How does a protein grip a surface where oily side chains, backbone groups and charges of both signs lie close together? Covering the oily parts is favorable, but any polar group stripped of water needs a new partner. That is the problem at this helix-and-loop site on an AfsR/SARP family transcriptional regulator from Micromonospora echinofusca.

The target: MEDRLEAELACGRHREITPELEILTATEPLRERLCHQFMLALYRSGRQVDALRVYRRTREALIDGLGLEPGRSLQELQHRILEHDTKIQVPALVG

The starting binder, a nanobody: QVQLVESGGGLVQPGGSLRLSCAASGFTLSDAGMGWYRQAPGKQRELVARFLNGGRTKYADSVKGRFTISGDNAKNTVYLQMNSLKPEDTAVYYCNAVLVDEDGYYSPDQYWGQGTQVTVSS

Structure prediction before any mutation:
């Protein structure tokens, strides 16, 4: 599942898998790789505010469920999205 | 198999100290988020102290300045030093582990020890 979604992201299919990722992350909010994939799909669709909301929701779920802040990879993605927030270009639709 | 074994609980007077130990097996401490929780009778289990990313730690407000979490990688053991104990600290204390993979994602699965009783008599 996650490996297929990763491959679809690599092929530029972020808009097509966003509805699936929304359902998956709502069902399994503690699966950080799914949340990472959802954030990335949203960001590449020009929806960085929504991506940051997913991060906050996931962080709250992790704290409530596991007592932990998000793992390194999820934090790095959040930081990258924030660093581009003031100079954001919509991710290019390059084929 | 993942196992967590707590020890070091007991009966102490208010103001006393205890050191809890959690011996871990089946994984290396560096591959996990380790923490301590406690549960008093009739109450929800609550976080006491936890290791976070980058060597940082988190404490419940009620124990800050009194409790210290530490680890010994050579012994694969996590400790909770509890000083200035109060009757409100009476609870069963549980060790908790959440494993992290090489990609930096936590598993949603949690592992718990059997717990060790701490009783602070008034």
């Amino acid at each position: 599942m996650e490996d297929r979604l990763e491959a679809e992201l690599a092929c530029g299919r972020h808009r097509e898998i966003t509805p699936e990722l929304e359902i998956l992350t709502a069902t399994e909010p503690l699966r950080e790789r799914l949340c990472h994939q959802f954030m990335l799909a949203l960001y590449r669709s020009g929806r960085q505010v929504d991506a940051l909301r997913v991060y906050r929701r996931t962080r709250e779920a992790l704290i409530d469920g596991l007592g932990l802040e998000p793992g390194r990879s999820l934090q790095e993605l959040q930081h990258r999205i924030l660093e581009h927030d003031t100079k954001i270009q919509v991710p290019a639709l390059v084929g | 198999q993942v196992q967590l074994v707590e020890s070091g609980g007991g009966l102490v007077q208010p103001g006393g100290s205890l050191r809890l130990s959690c011996a871990a097996s089946g994984f290396t401490l560096s591959d996990a988020g380790m923490g301590w929780y406690r549960q008093a009778p009739g109450k929800q289990r609550e976080l006491v102290a936890r290791f976070l990313n980058g060597g940082r730690t988190k404490y419940a407000d009620s124990v800050k300045g009194r409790f210290t979490i530490s680890g010994d990688n050579a012994k694969n053991t996590v400790y909770l030093q509890m000083n200035s104990l109060k009757p409100e600290d009476t609870a069963v204390y549980y060790c908790n582990a959440v494993l992290v993979d090489e990609d930096g994602y936590y598993s949603p699965d949690q592992y718990w020890g059997q717990g060790t009783q701490v009783t602070v008599s008034s």

All structures and binding effects here are computed predictions, not measurements. Numbering runs sequentially along each chain, without an antibody scheme. Each mutant is made from the best design so far and compared with it, and only improvements are carried forward.

## Binder position 50

Is predicted binding better with tyrosine in place of Arg50, or not?

Result: Not. It is far worse. In the binder's CDR2 loop, Arg50 hydrogen-bonds to the backbone of target Leu66 and lies against Gly67 and Leu68. The mutant cannot be placed reliably on the target. Perhaps a rigid ring cannot fit where a flexible chain does.

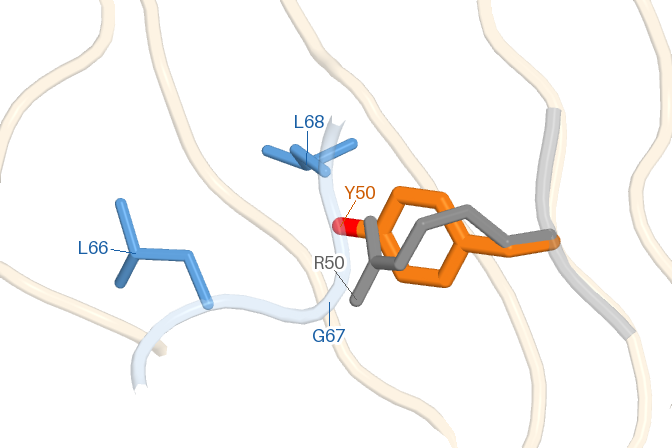
Tyrosine in place of Arg50, laid onto the earlier pose by target Leu66, Gly67 and Leu68, with the old side chain gray, the new orange and target residues blue. The close-ups each come from a single predicted structure, whose polar contacts are dashed; only those that persist from model to model count as bonds in the text.

## Binder positions 98 and 100

Do isoleucine in place of Val98 and glutamine in place of Val100 sacrifice predicted binding strength?

Result: Yes, strength is sacrificed. Both sit in CDR3. Ile98 covers target Leu66 and Leu68, as valine does. Gln100 hydrogen-bonds to target Arg72, backbone included, where Val100 has no steady partner. These contacts do not explain the decline.

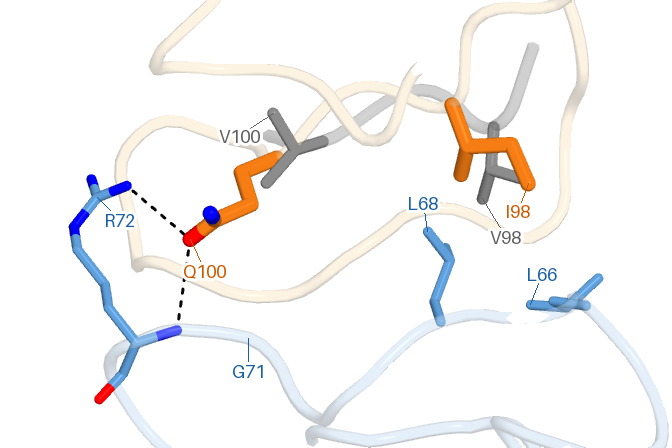
Isoleucine in place of Val98 and glutamine in place of Val100, with target Leu66, Leu68 and Arg72.

## Binder positions 53 and 105

Are glutamate in place of Asn53 and phenylalanine in place of Tyr105 harmful or helpful?

Result: Helpful, the prediction says. Glu53 gives up asparagine's hydrogen bond to the backbone of target Pro70 and only grazes that region. Phe105 keeps tyrosine's contacts with target Glu32, Arg33, His36 and Ser73, so the hydroxyl looks dispensable. Meanwhile, binder Asp101 and Asp103 gain salt bridges to target Arg33. Those may account for the gain, though neither substitution can be credited alone. Both are carried forward.

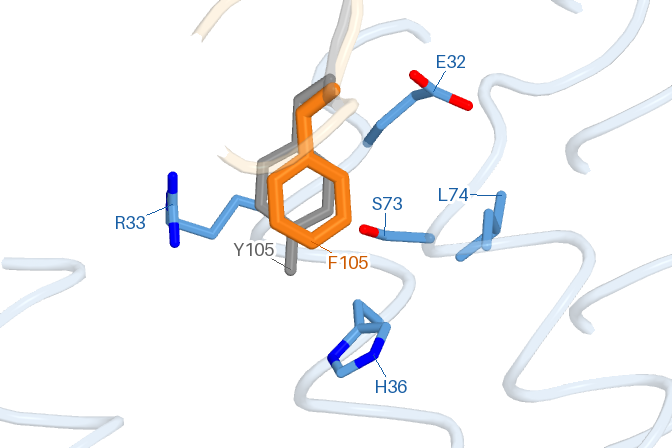
Phenylalanine in place of Tyr105, with target Glu32, Arg33, His36 and Ser73.

## Binder position 108

Does leucine in place of Pro108 make this a better binder?

Result: No, a much worse one, as modelled. Pro108 rests against target Leu30 and Arg31, whereas the mutant finds no dependable binding position. Proline restricts the backbone, so it may hold CDR3 in a shape that leucine cannot maintain.

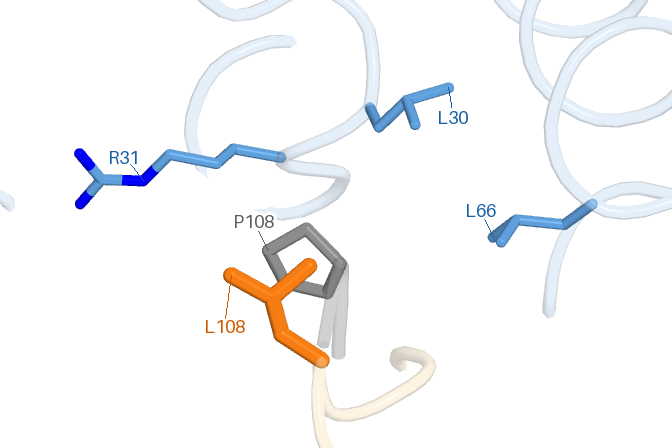
Leucine in place of Pro108, with target Leu30 and Arg31.

## Binder positions 52 and 104

What is the predicted outcome of tryptophan in place of Leu52 and serine in place of Gly104?

Result: Severely impaired binding. Leu52 touches target Leu68 and Glu69, while Gly104 pairs its backbone with that of target Arg72. The mutant has no credible docked arrangement. Either added bulk at 52 or a side chain crowding the backbone pairing could be responsible.

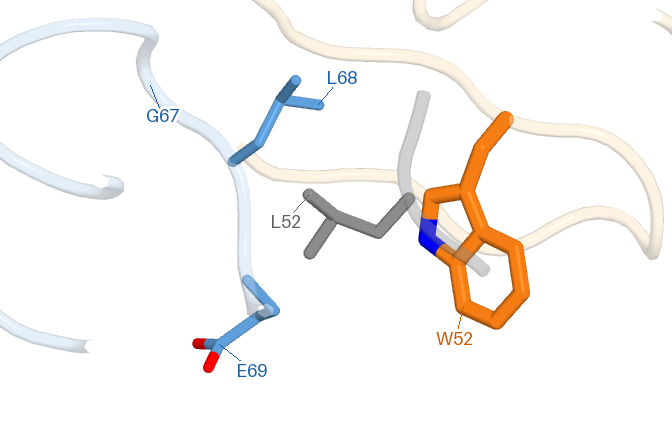
Tryptophan in place of Leu52, laid onto the earlier pose by target Gly67, Leu68 and Glu69.

## Binder position 52

Is predicted binding better with glutamine in place of Leu52, or not?

Result: Better, yes. Gln52 retains leucine's contacts with target Leu68 and Glu69 and adds a hydrogen bond to the Glu69 backbone. Binder Glu53 also gains a salt bridge to target Arg72. Glutamine seems to suit this loop by offering both a short carbon chain for packing and an amide for the backbone. It joins the best design so far.

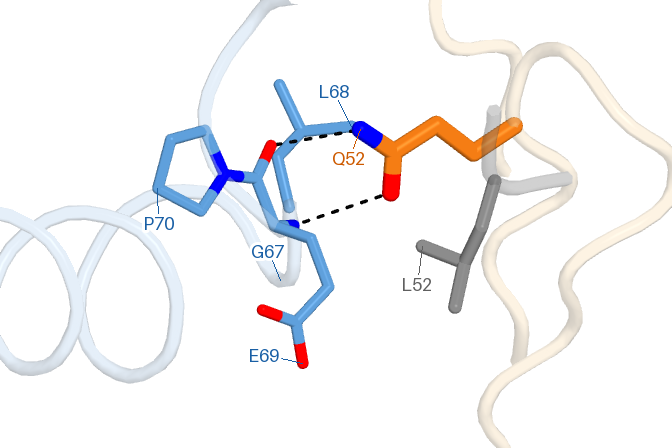
Glutamine in place of Leu52, with target Leu68, Glu69 and Pro70.

## An acid at binder position 52

Does glutamate in place of Gln52 sacrifice predicted binding strength?

Result: Yes, a great deal of it. Glutamine's packing and hydrogen bond vanish, and Glu52 merely brushes target Gly67. A new bond from binder Tyr37 to the target's Leu66 backbone does not compensate. The shapes are almost identical, so chemistry is the likely cause: glutamate lacks the amide's hydrogen donor and brings negative charge toward target Glu69.

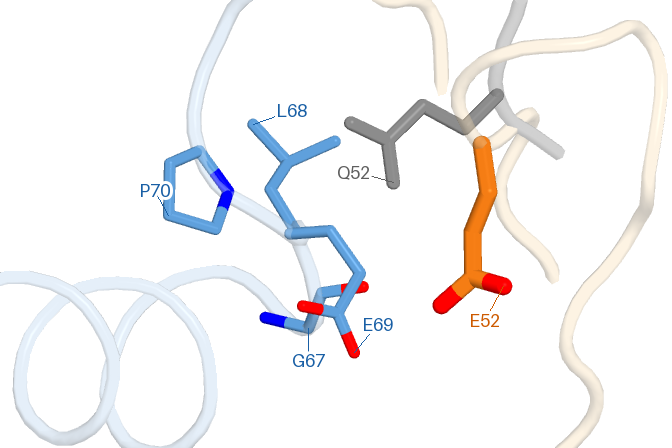
Glutamate in place of Gln52, with target Gly67, Leu68 and Glu69.

## Binder positions 103 and 104

Are glutamate in place of Asp103 and arginine in place of Gly104 harmful or helpful?

Result: Very harmful, by prediction. The binder adopts a different pose. Asp103's salt bridge to target Arg33 and backbone bond to Ser73 disappear, leaving Glu103 without a lasting partner. Arg104 makes a salt bridge to target Glu32 and bonds to the Glu69 backbone, but glycine's backbone pairing with Arg72 and Ser73 is gone. The new contacts appear a poor exchange for the old.

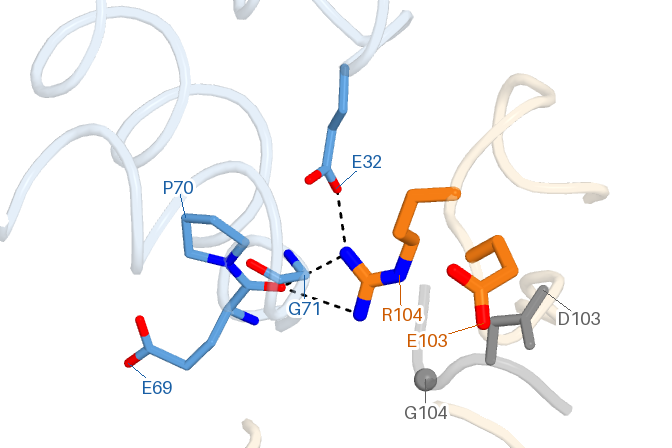
Arginine in place of Gly104 and glutamate in place of Asp103, with the old binder laid onto the new pose by target Glu32, Glu69 and Gly71.

## Binder positions 104 and 105

Do leucine in place of Gly104 and glutamine in place of Phe105 make this a better binder?

Result: No, the prediction is far worse. Neither glycine's backbone pairing nor the ring's fit against target Glu32, Arg33, His36 and Ser73 can be traced in the mutant, whose placement is uncertain. Every replacement of Gly104 has fared badly, suggesting little room there, but each comes with a second substitution.

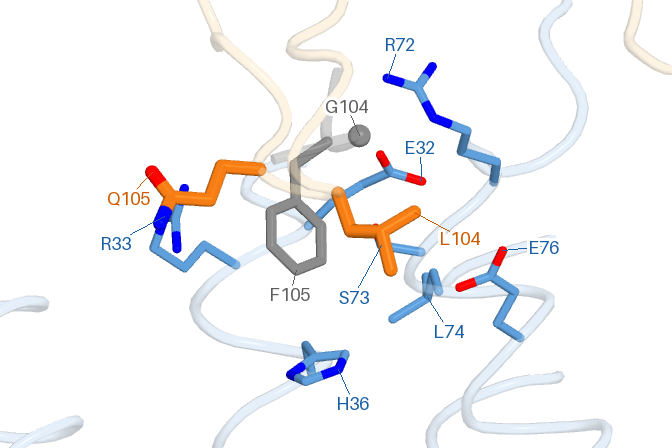
Leucine in place of Gly104 and glutamine in place of Phe105, laid onto the earlier pose by target Glu32, Arg33, His36, Arg72 and Ser73.

## Binder position 33

What is the predicted outcome of isoleucine in place of Gly33?

Result: Impaired binding. This CDR1 glycine scarcely reaches target Leu68, and isoleucine closes the gap. However, binder Gln52 loses its packing against target Glu69 and gains a bond to the Gly67 backbone. Despite other new contacts, filling the space seems to disturb a useful neighbor.

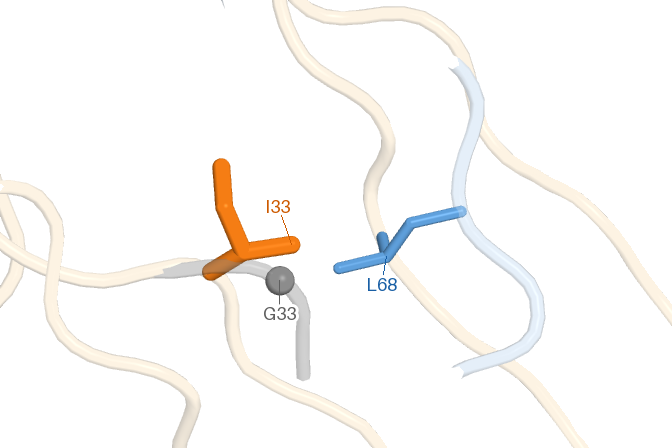
Isoleucine in place of binder Gly33, with target Leu68.

## Binder positions 53 and 56

Is predicted binding better with phenylalanine in place of Glu53 and valine in place of Arg56, or not?

Result: Not. It is worse. Glu53 has a salt bridge to target Arg72, and Arg56 lies against target Glu69. Neither nonpolar replacement keeps a consistent contact, so the lost interactions with these charged residues probably explain the drop.

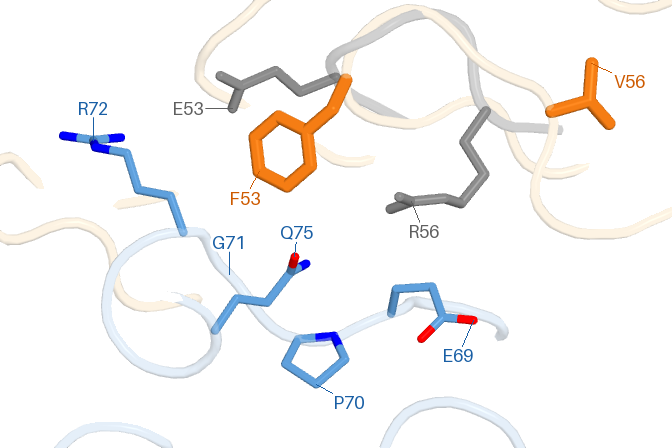
Phenylalanine in place of Glu53 and valine in place of Arg56, with target Glu69 and Arg72.

## Binder positions 58 and 106

Do asparagine in place of Lys58 and arginine in place of Tyr106 sacrifice predicted binding strength?

Result: Yes, strength falls. Position 58 is marginal with either residue. Arg106 keeps tyrosine's contacts with target Glu32 and Leu68 and adds a bond to the Glu69 backbone, but no longer covers Pro70 and Gly71. Binder Glu53 loses its salt bridge too. A flat ring may suit this stretch better, although the pair leaves that unproven.

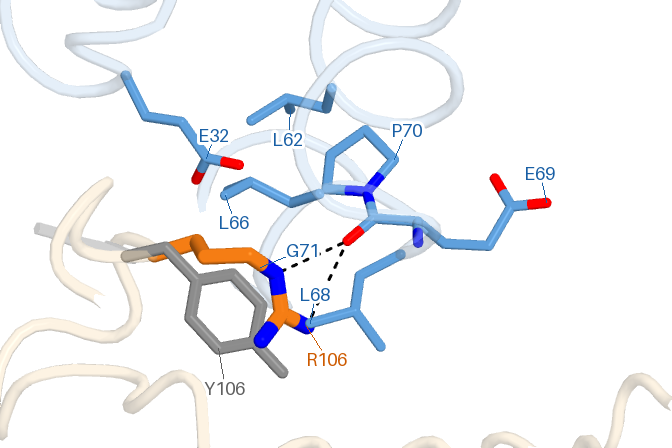
Arginine in place of Tyr106, with target Glu32, Leu68, Glu69, Pro70 and Gly71.

## An amide at binder position 52

Is asparagine in place of Gln52 harmful or helpful?

Result: Harmful, according to the prediction. Asn52 only skims target Leu68 and Glu69, and the backbone hydrogen bond is lost. Asparagine carries the same amide on a chain one carbon shorter, so reach appears to matter as well as chemistry.

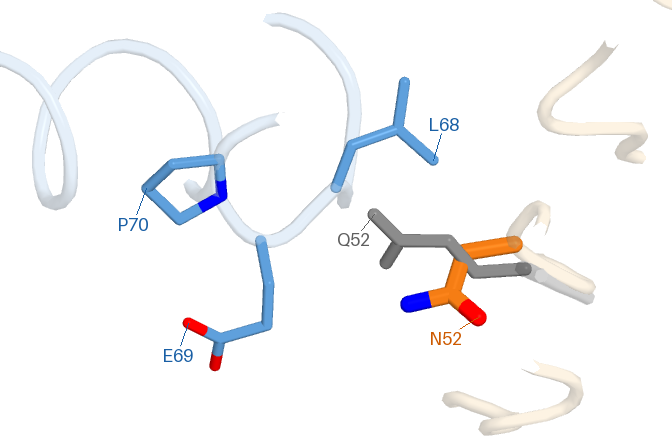
Asparagine in place of Gln52, with target Leu68, Glu69 and Pro70.

## Binder position 56

Does tyrosine in place of Arg56 make this a better binder?

Result: No, it is predicted to be much the same. Tyrosine leans on target Glu69 as arginine does, and binder Glu102 gains a backbone bond to target Arg72. Positive charge at 56 therefore seems unnecessary. Arg56 stays.

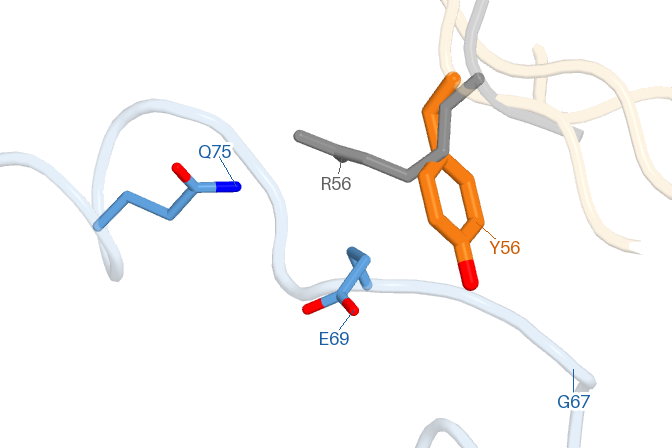
Tyrosine in place of Arg56, with target Gly67, Glu69 and Gln75.

## Binder positions 33 and 105

What is the predicted outcome of lysine in place of Gly33 and aspartate in place of Phe105?

Result: Impaired binding. Lys33 reaches target Leu68, and, as with isoleucine, binder Gln52 loses its packing against target Glu69. Asp105 hydrogen-bonds to target Ser73 but abandons His36 and sits near the like charge of Glu32. Binder Glu53 and Asp101 also lose their salt bridges. Either substitution could be costly.

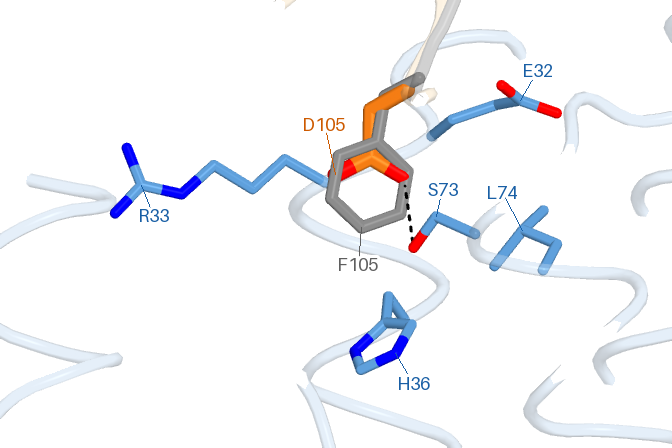
Aspartate in place of Phe105, with target Glu32, Arg33, His36 and Ser73.

## Binder positions 50 and 105

Is predicted binding better with methionine in place of Arg50 and leucine in place of Phe105, or not?

Result: Not better; about unchanged. Met50 lies along target Gly67 and Leu68 without arginine's hydrogen bond to Leu66. Leu105 keeps the ring's partners and adds target Leu74. Elsewhere, binder Arg56 gains a salt bridge to target Glu69, while binder Glu53 and Gly104 lose their bonds to target Arg72. Unless opposite effects cancel, a flexible chain at 50 and nonpolar bulk at 105 seem sufficient. Neither substitution is kept.

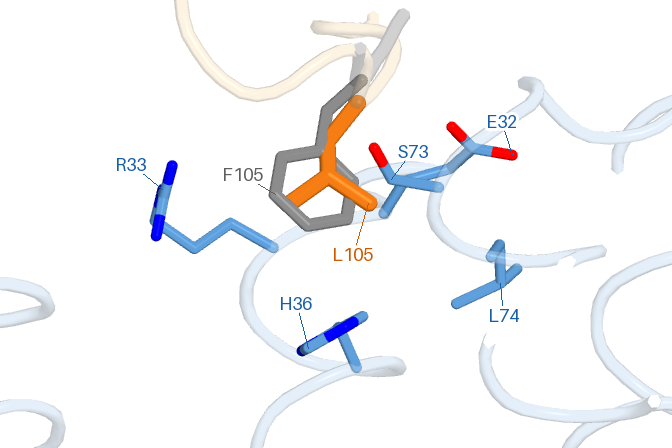
Leucine in place of Phe105, with target Glu32, Arg33, His36, Ser73 and Leu74.

## Binder position 105

Does glycine in place of Phe105 sacrifice predicted binding strength?

Result: Yes, heavily. Contact with target Arg33 and His36 disappears, Glu32 and Ser73 are hardly reached, and binder Asp101 loses its salt bridge to target Arg33. This single substitution suggests that the side chain both fills the site and supports neighboring charge pairing.

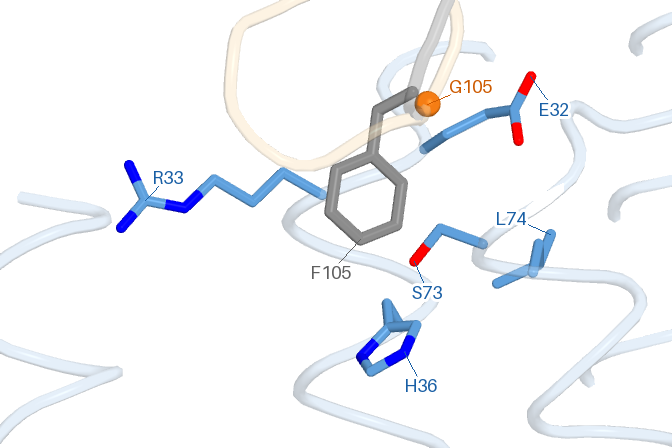
Glycine in place of Phe105, with target Glu32, Arg33, His36 and Ser73.

## Binder positions 98 and 100 again

With Gln52, Glu53 and Phe105 now present, are isoleucine in place of Val98 and glutamine in place of Val100 harmful or helpful?

Result: Helpful this time, as computed. Ile98 again covers target Leu66 and Leu68. Where Val100 only grazes target Arg72, Gln100 makes its hydrogen bonds and now also nestles against that residue. Binder Glu102 gains a backbone bond to target Arg72, although binder Glu53 loses its salt bridge and Gln110 leaves target Leu66. The earlier substitutions may have positioned CDR3 to benefit from this pair. Both are carried forward.

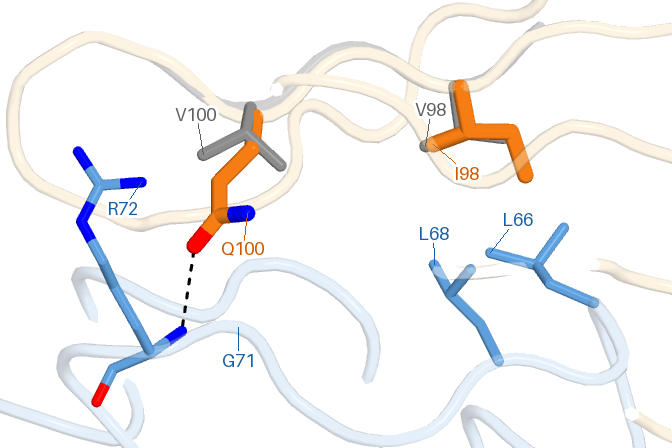
Isoleucine in place of Val98 and glutamine in place of Val100, with target Leu66, Leu68 and Arg72.

## Binder positions 58 and 101

Do tyrosine in place of Lys58 and tyrosine in place of Asp101 make this a better binder?

Result: No, it is predicted to be about the same. Tyr58 keeps lysine's contact with target Gly67 but not Ile63. Binder positions 101 and 103 both lose their salt bridges to target Arg33. In exchange, Tyr101 makes a backbone bond to target Arg72, and binder Leu47 meets target Leu66. The salt bridges thus seem replaceable, but the mutant is not kept.

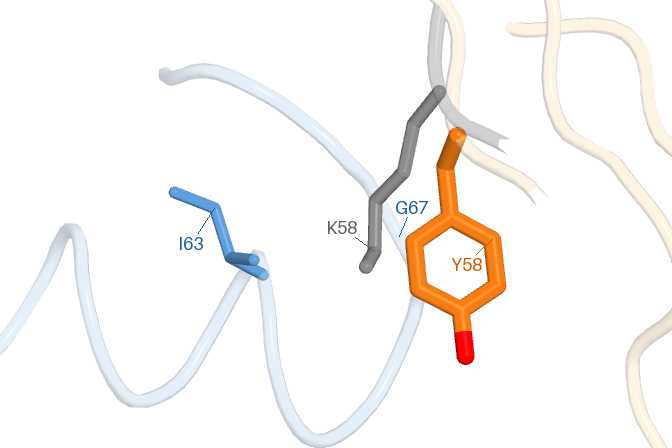
Tyrosine in place of Lys58, with target Ile63 and Gly67.

## What does this target want?

The best design overall carries Gln52, Glu53, Ile98, Gln100 and Phe105. It is predicted to bind far better than the start, with a confidently modelled interface.

Its sequence: QVQLVESGGGLVQPGGSLRLSCAASGFTLSDAGMGWYRQAPGKQRELVARFQEGGRTKYADSVKGRFTISGDNAKNTVYLQMNSLKPEDTAVYYCNAILQDEDGFYSPDQYWGQGTQVTVSS

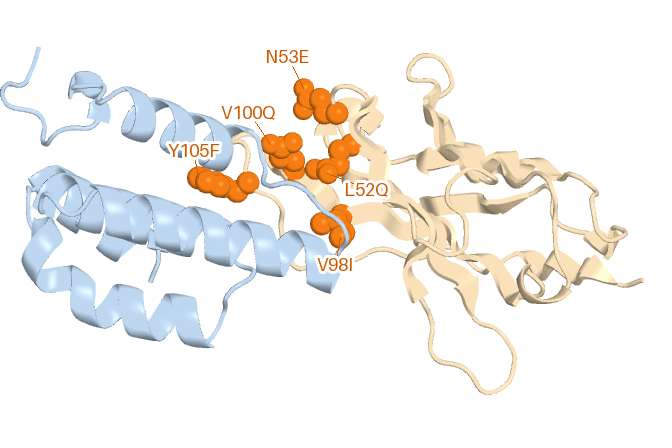
The final complex, with the target pale blue, the binder pale orange and side chains that differ from the start as orange spheres.

Along the target loop around Leu68, the predictions favor a long, flexible chain at binder position 50 and glutamine at 52, whose neutral amide reaches the target's Glu69 backbone. Binder Tyr106 covers target Leu68, Pro70 and Gly71, while an aliphatic residue at 98 covers Leu66 and Leu68.

Against the target's helices, they favor a sizeable hydrophobic side chain at 105, glycine at 104 for backbone pairing with target Arg72 and Ser73, and acids at 101 and 103 facing target Arg33, though other contacts can stand in for those salt bridges. Gln100, paired with Ile98, is favored only in the improved background.

The predictions argue against tyrosine at binder position 50, an acid or shorter amide at 52, bulk at 33, leucine for Pro108 and an empty space at 105. On evidence from paired substitutions alone, they also disfavor any of the tested side chains at 104 and a polar or acidic one at 105.